Engineer: A loop tryptophan, with several binder side chains gathered around it, marks this site on phytanoyl-CoA dioxygenase (PhyH) from Actinomycetes. The binder is an 85-residue minibinder.

The target sequence is: MKHPVLAKVPAVTARIADSVRRVADNDERYEAGAVVPDGEWIKIDFSELPLSACGRLHSEAIEFVRAPAGLNEACAYIKDTFPTGGPDQIRQWWSSDDTLQSVRQLARQNVSPLGDGAFLAIRLDAPGQLTTTERRPSGKRLGLHVDNWDQMPMRARAASRRRLTVNLGPGSRALLFASPSACDICRSLGRPDEHLPHTDDVRAFVANGGRLRCYSVLLEPGQAYVAPTELLVHDGSTLDARLPSIVAYWLGNWPVGVLEPA

The starting design is: MEKIKRLMKKVEPKYIKAIMEMIKENYDFIKKMDDQLPQVSDALIEKFLAENPVDFKTASRISKLFEELFFLAVENPEEFFKLAG

Predicted starting complex, target first:
């Protein structure tokens, strides 16, 4: 009889929507052709998640982790100072120079043990949004999309950096992500090896009858993910949140497994 | 354009020049990032403020001006480059 091996499973809630849909053309909240999850969310075991964008390389891994310990002060500051009251009080709090600067300073800390990464931003997302990413200046939502920070063509896309995204709270939020990968989508559309995967490829794929399965992983304050957002069709969601969430982002080339599971 | 002129009056010329130089240095990248422009704007602002430590009020003024100049460069590059020299 073999000795059982105990694996630490992230303590997150995972769900699936079996399909996606194109947003109606007259929905002014969204860009034309935007793609969003469709159908009912069904809870699944963590083991059912596709934890790699392409299943081949550690650079393609999706990890759900605890926030790096250096960010505990940012989480605590937000928890301790977040106002009671409605949206106007929250906006006034967030727009205060003291609040924004304090959160910015606390969030810019070294994300050890990951080592060096490029800090990108800190943002507050309102609750109740099916997908969160907006294009400026229109304010329209993109829906499910892919990142393109490293501008790698299909033949080299797996070399792209991964994104660390940390929910600093106070509200929960979800990572939405889908399969197949951005590169698989582009290949099915006949894109050449030098093509740069783009959100328009996702929209074209679905417009041509392509199918995506969309997953949702709920992140509580102090939880995070490291994901290959250059390969992964994704967005944030605050649909089920009652409070806004403050998120911080980094890009980096990081080994798999250096952060503790969520 | 009137909003940009008002914001420029509240920011020291050395920072105005540095903002425009950073946008010019990154212009080819900005053009390619069409569906992530708000994120690119935020990231360049964070980089700028890390390189130019200032008080909270000055940081707020710089951030607002940076964002306006960034989107001027995106939406009306001819006018941005005329303004930037």
């Amino acid at each position: 009889m073999k000795h059982p091996v105990l694996a630490k499973v992230p303590a997150v809630t995972a769900r699936i929507a079996d399909s996606v849909r194109r947003v109606a053309d007259n929905d002014e909240r969204y860009e034309a052709g935007a793609v969003v999850p469709d159908g009912e969310w069904i809870k699944i075991d963590f083991s059912e998640l596709p934890l790699s964008a392409c299943g081949r390389l550690h650079s393609e891994a999706i990890e759900f982790v605890r926030a790096p310990a250096g960010l505990n002060e940012a989480c605590a500051y937000i928890k301790d100072t977040f106002p009671t009251g409605g949206p106007d009080q929250i906006r006034q709090w967030w727009s205060s120079d003291d609040t924004l600067q304090s959160v910015r300073q606390l969030a810019r800390q070294n994300v050890s043990p990951l080592g060096d990464g490029a800090f990108l931003a800190i943002r507050l997302d309102a609750p109740g949004q099916l997908t969160t990413t907006e294009r400026r200046p229109s304010g329209k939502r993109l829906g499910l999309h892919v990142d393109n920070w490293d501008q790698m063509p299909m033949r080299a896309r797996a070399a792209s950096r991964r994104r660390l995204t940390v929910n600093l709270g106070p509200g929960s939020r979800a990572l939405l992500f889908a399969s197949p990968s951005a590169c698989d989508i582009c290949r099915s559309l006949g894109r050449p090896d030098e093509h740069l995967p783009h959100t328009d490829d996702v929209r074209a794929f679905v417009a041509n009858g392509g199918r995506l399965r969309c997953y949702s992983v709920l992140l509580e304050p102090g939880q995070a993910y490291v994901a290959p957002t250059e390969l992964l069709v994704h967005d944030g969601s605050t649909l089920d949140a009652r409070l806004p969430s403050i998120v911080a982002y980094w890009l980096g080339n990081w080994p798999v497994g250096v952060l503790e599971p969520a | 354009m009137e909003k940009i002129k008002r914001l420029m009056k509240k920011v020291e010329p050395k920072y105005i020049k540095a903002i425009m130089e950073m946008i010019k240095e990154n212009y080819d990248f900005i053009k390619k990032m069409d569906d992530q422009l708000p994120q690119v704007s935020d990231a360049l602002i964070e980089k700028f403020l890390a390189e130019n430590p200032v008080d909270f009020k000055t940081a707020s003024r710089i951030s607002k001006l940076f964002e306006e100049l960034f989107f001027l460069a995106v939406e009306n590059p001819e006018e941005f480059f005329k303004l930037a020299g």

How do they fit together?

Analyst: All the structures and binding effects here are computed predictions, not measurements. That tryptophan is the target's Trp149, and the binder's Phe29, Met33, Gln36, Gln39, Val40 and Ala43 surround it. In the binder loop between helices 2 and 3, Asp34 and Asp35 meet the target's His198 and Thr199. The binder's Asp42, Glu46 and Glu67 form salt bridges with target arginines, and the early part of helix 4 lies against the target's Asp97 and Gln101.

Engineer: The first trial is F56N, in helix 4. What happens?

Analyst: The modelled interface improves, and this becomes the baseline, the best design so far. Phe56 rests against the target's Gln101. Asn56 keeps that contact, reaches Asp97 and hydrogen-bonds to Asp98. A small amide that can donate hydrogen bonds probably suits this acidic, polar patch better than an aromatic ring does.

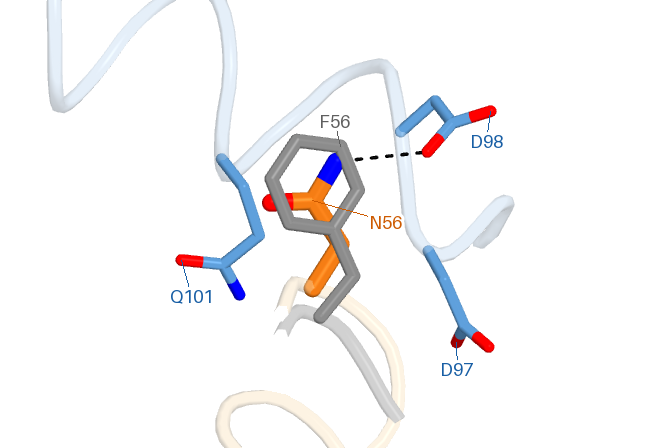
F56N beside the target's Asp97, Asp98 and Gln101, with the old side chain gray, the new one orange and target residues blue. Dashes in these pictures mark polar contacts in a single prediction; the description keeps to bonds found in a majority of the models.

Engineer: What about D34W, in the binder's loop?

Analyst: It is predicted to bind more weakly, so Asp34 stays. The aspartate hydrogen-bonds to the target's His198 and, through its backbone, to Arg135. Tryptophan merely leans on His198. The binder's Asp35 takes over those bonds but gives up its own to the target's Thr199. The added bulk seems a poor trade for the original polar arrangement.

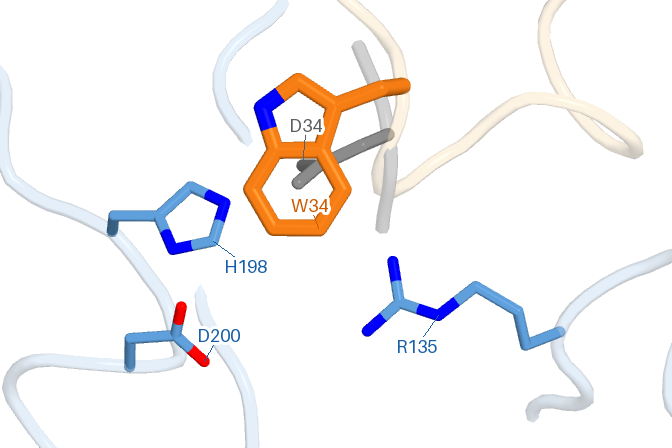
D34W with the target's Arg135, His198 and Asp200.

Engineer: How does S60N, in helix 4, fare?

Analyst: Predicted binding is about the same, and the baseline keeps serine. Both side chains sit against the target's Asp97 and hydrogen-bond to it, so the amide appears to do the job the hydroxyl already does.

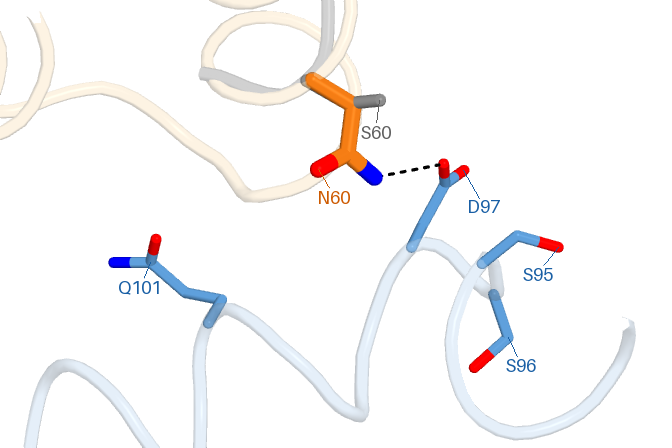
S60N near the target's Ser95, Ser96, Asp97 and Gln101.

Engineer: And D42K, in helix 3?

Analyst: That is a far poorer predicted binder, and the edit is dropped. Asp42 lies against the target's Ala121 and forms a salt bridge with Arg123. The variant cannot be placed reliably on the target, so its contacts are unknown. A likely cause is the charge reversal, which turns attraction to the arginine into repulsion.

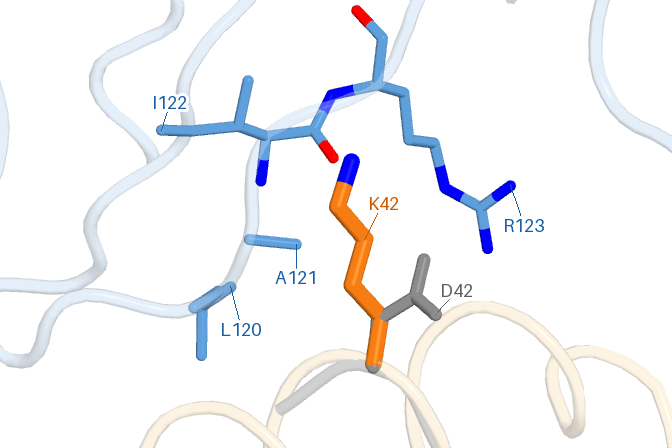
D42K, laid onto the earlier design's pose, with the target's Leu120, Ala121, Ile122 and Arg123.

Engineer: What does P38S do, near the start of helix 3?

Analyst: The modelled interaction gets stronger, and Ser38 joins the baseline. Pro38 touches the target's Arg135 and Arg136. Serine stays against Arg136 and adds a hydrogen bond to it through the binder backbone, while the binder's Asp42 gains a salt bridge with the same arginine. Removing the rigid ring may let Arg136 settle among these polar partners.

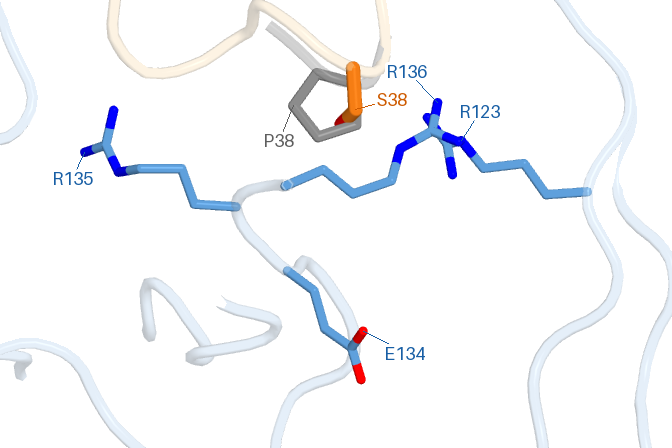
P38S with the target's Arg123, Glu134, Arg135 and Arg136.

Engineer: How about K32G, in helix 2?

Analyst: The modelled interface holds about level, so Lys32 remains. Lysine lies along the target's Gln151, whereas glycine only grazes Asn148 and Gln151. The backbone of the binder's Phe29 gains a hydrogen bond to Gln151, and that of Ala43 loses its bond to the target's Leu120 backbone. These changes may offset each other.

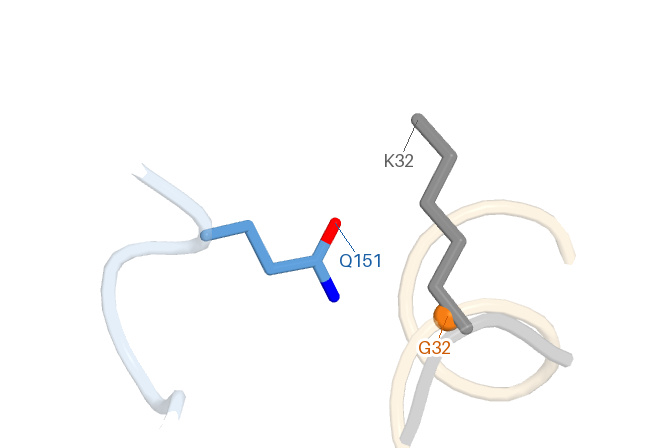
K32G next to the target's Gln151.

Engineer: What comes of L37P/S60N, in helices 3 and 4?

Analyst: The pair is predicted to bind more tightly, and both edits enter the baseline. Leu37 has no lasting contact with the target, while Pro37 rests on Arg135. Asn60 keeps serine's hydrogen bond to the target's Asp97 and also packs against it. The binder's loop shifts too: Asp35 settles against Thr199, and Gln36 leaves the target's Asp147 and Asn148 for Leu142 and the backbone of Val146. S60N alone is neutral on an earlier baseline, which hints at position 37, but L37P is not isolated, so the gain belongs to the pair.

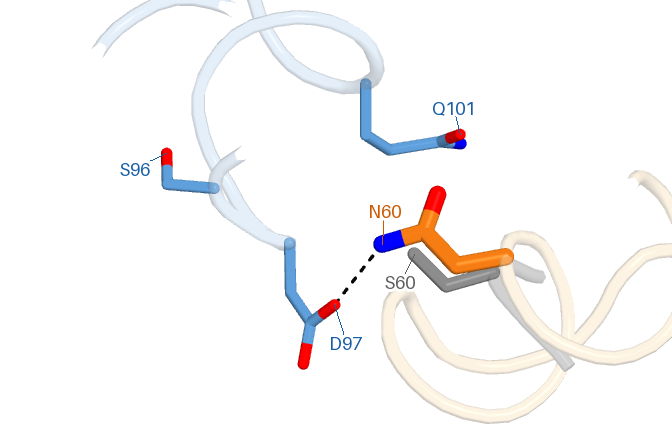
The S60N edit with the target's Ser96, Asp97 and Gln101.

Engineer: Back in the loop, what is the result of D35L?

Analyst: The modelled interface deteriorates sharply, and Asp35 is retained. Aspartate touches the target's His198 and Thr199 and hydrogen-bonds to both the side chain and the backbone of Thr199. Leucine lies against Arg135 and His198, with a backbone bond to Arg135, but its side chain cannot hydrogen-bond. Contacts along binder helix 3 also rearrange. Losing the polar hold on Thr199 is plausibly the main cost.

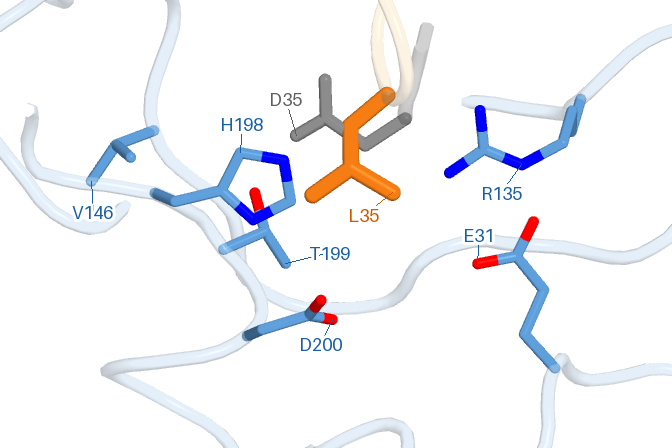
D35L among the target's Arg135, Val146, His198, Thr199 and Asp200.

Engineer: And K57H, in helix 4?

Analyst: There is no real change in predicted binding, and the baseline stands. Lys57 only brushes the target's Asp97, while histidine hydrogen-bonds to it. The contacts do not explain why that bond brings no benefit.

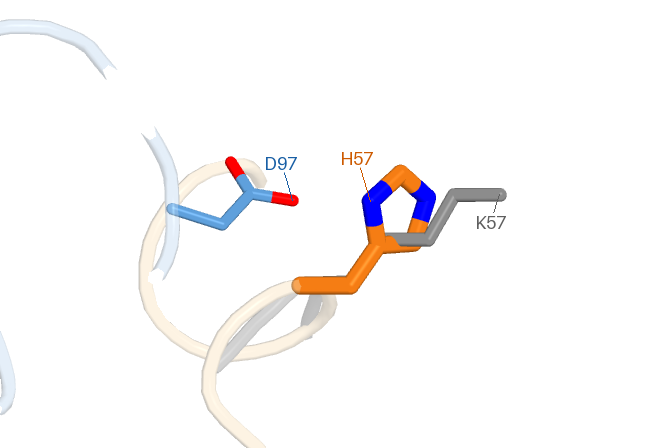
K57H beside the target's Asp97.

Engineer: What happens with P37Q, in helix 3?

Analyst: It is about as good a predicted binder as the baseline, which keeps Pro37. Glutamine gives up proline's contact with the target's Arg135 and finds no steady partner. The binder's Gln36 returns to the target's Asp147 and Asn148, and Asp35 no longer packs against Thr199. So neither the proline's contact nor the loop arrangement that accompanies it seems essential.

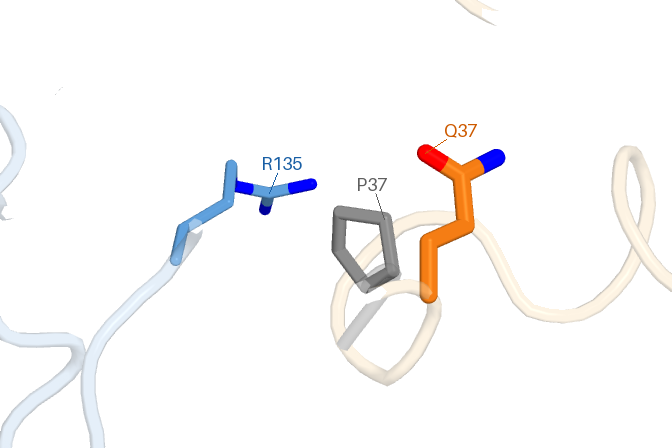
P37Q with the target's Arg135.

Engineer: How does the loop edit Q36M turn out?

Analyst: The modelled interaction gets weaker, so Gln36 stays. Glutamine touches the target's Leu142 and hydrogen-bonds to the Val146 backbone. Methionine lies against Asp147, Asn148 and Trp149 with no such bond. The binder's Phe29 also loses contact with Trp149 and Gln151, and Asp35 loses a hydrogen bond to Thr199. The amide may help position the loop and its neighbours.

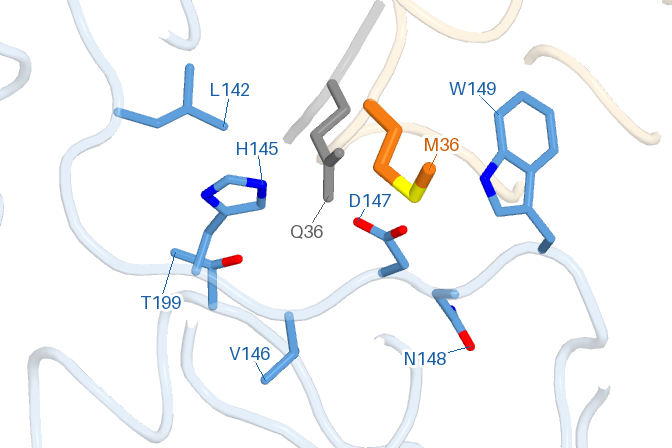
Q36M among the target's Leu142, Val146, Asp147, Asn148 and Trp149.

Engineer: What about D34N, in the same loop?

Analyst: It is predicted to bind far more weakly and is not carried forward. Asparagine keeps the backbone bond to the target's Arg135 but loses the bond to His198. The binder's Gln36 moves from Leu142 and Val146 to Asp147, and Gln39 loses its bond to the target's Glu134 backbone. Asparagine is nearly aspartate's shape, so the carboxylate itself probably matters. Tryptophan lacks it too, and may cost less because Asp35 takes over the His198 bond in that variant, though the baselines differ.

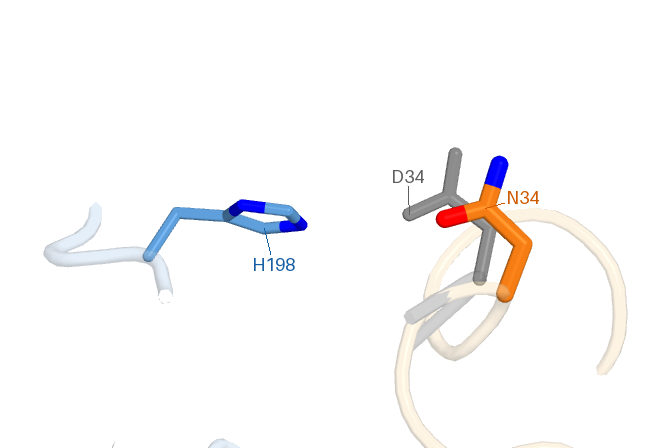
D34N next to the target's His198.

Engineer: What does P37Y/S38D do in helix 3?

Analyst: The result is a poorer predicted binder, and neither edit is kept. Tyr37 loses proline's contact with the target's Arg135 and gains no stable replacement. Asp38 touches Arg135 and Arg136 and still bonds to the Arg136 backbone, but the bond made by serine's own backbone is gone. The binder's Gln36 again switches partners, and Gln39 lets go of Glu134. The cost cannot be assigned to either edit alone.

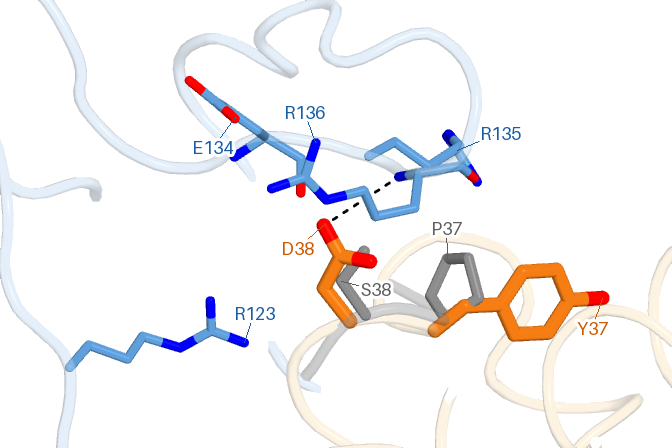
P37Y/S38D with the target's Arg123, Glu134, Arg135 and Arg136.

Engineer: And D35I, in the loop?

Analyst: The modelled interaction gets much weaker, leaving the baseline as it is. Isoleucine still touches the target's His198 and Thr199 and gains a backbone bond to Arg135, but aspartate's hydrogen bonds to Thr199 vanish. The binder's Asp34 also loses its bond to His198, and new bonds from Gln36 and Ala43 do not make up the difference. As with leucine, hydrophobic contact appears unable to replace the carboxylate.

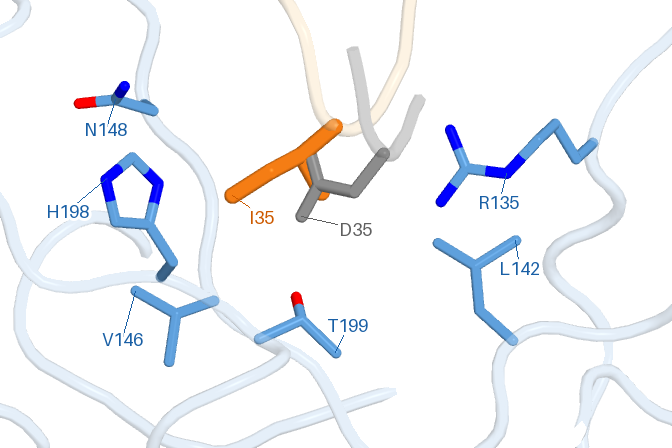
D35I among the target's Arg135, Leu142, Val146, His198 and Thr199.

Engineer: Which design comes out best overall?

Analyst: The one carrying L37P/P38S/F56N/S60N. It is a far better predicted binder than the start, and its interface is modelled with confidence.

Its sequence is: MEKIKRLMKKVEPKYIKAIMEMIKENYDFIKKMDDQPSQVSDALIEKFLAENPVDNKTANRISKLFEELFFLAVENPEEFFKLAG

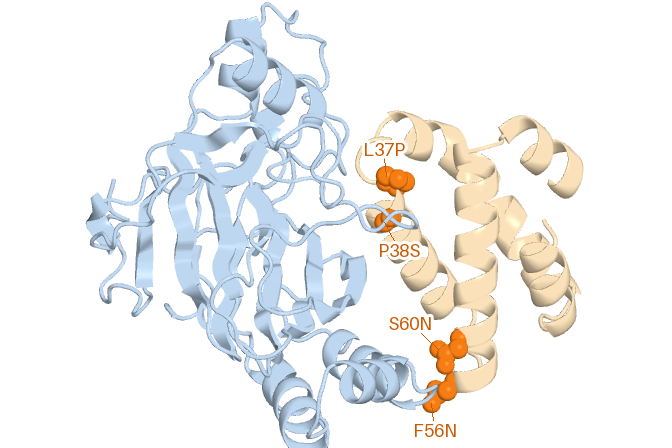
The whole final complex, with the target pale blue, the binder pale orange and the side chains of L37P/P38S/F56N/S60N as orange spheres.

Engineer: So what does this target want from a binder?

Analyst: The predictions favor aspartates at binder positions 34 and 35, facing the target's His198 and Thr199, and at 42, paired with Arg123 and Arg136. The binder's Phe29, Met33, Gln39, Val40 and Ala43 enclose Trp149, and Glu46 and Glu67 supply further salt bridges, though no trial tests those positions.

Around that core, the predictions favor polar side chains: glutamine at 36, serine at 38 beside the target's Arg136, and asparagine at 56 by Asp97 and Asp98. Pro37 and Asn60 help as a pair, although glutamine serves about as well at 37, and positions 32 and 57 tolerate the edits tried. The changes to avoid are methionine at 36, the P37Y/S38D pair and, above all, a positive charge at 42, a hydrophobic side chain at 35 or the loss of the carboxylate at 34, even to an amide of similar shape.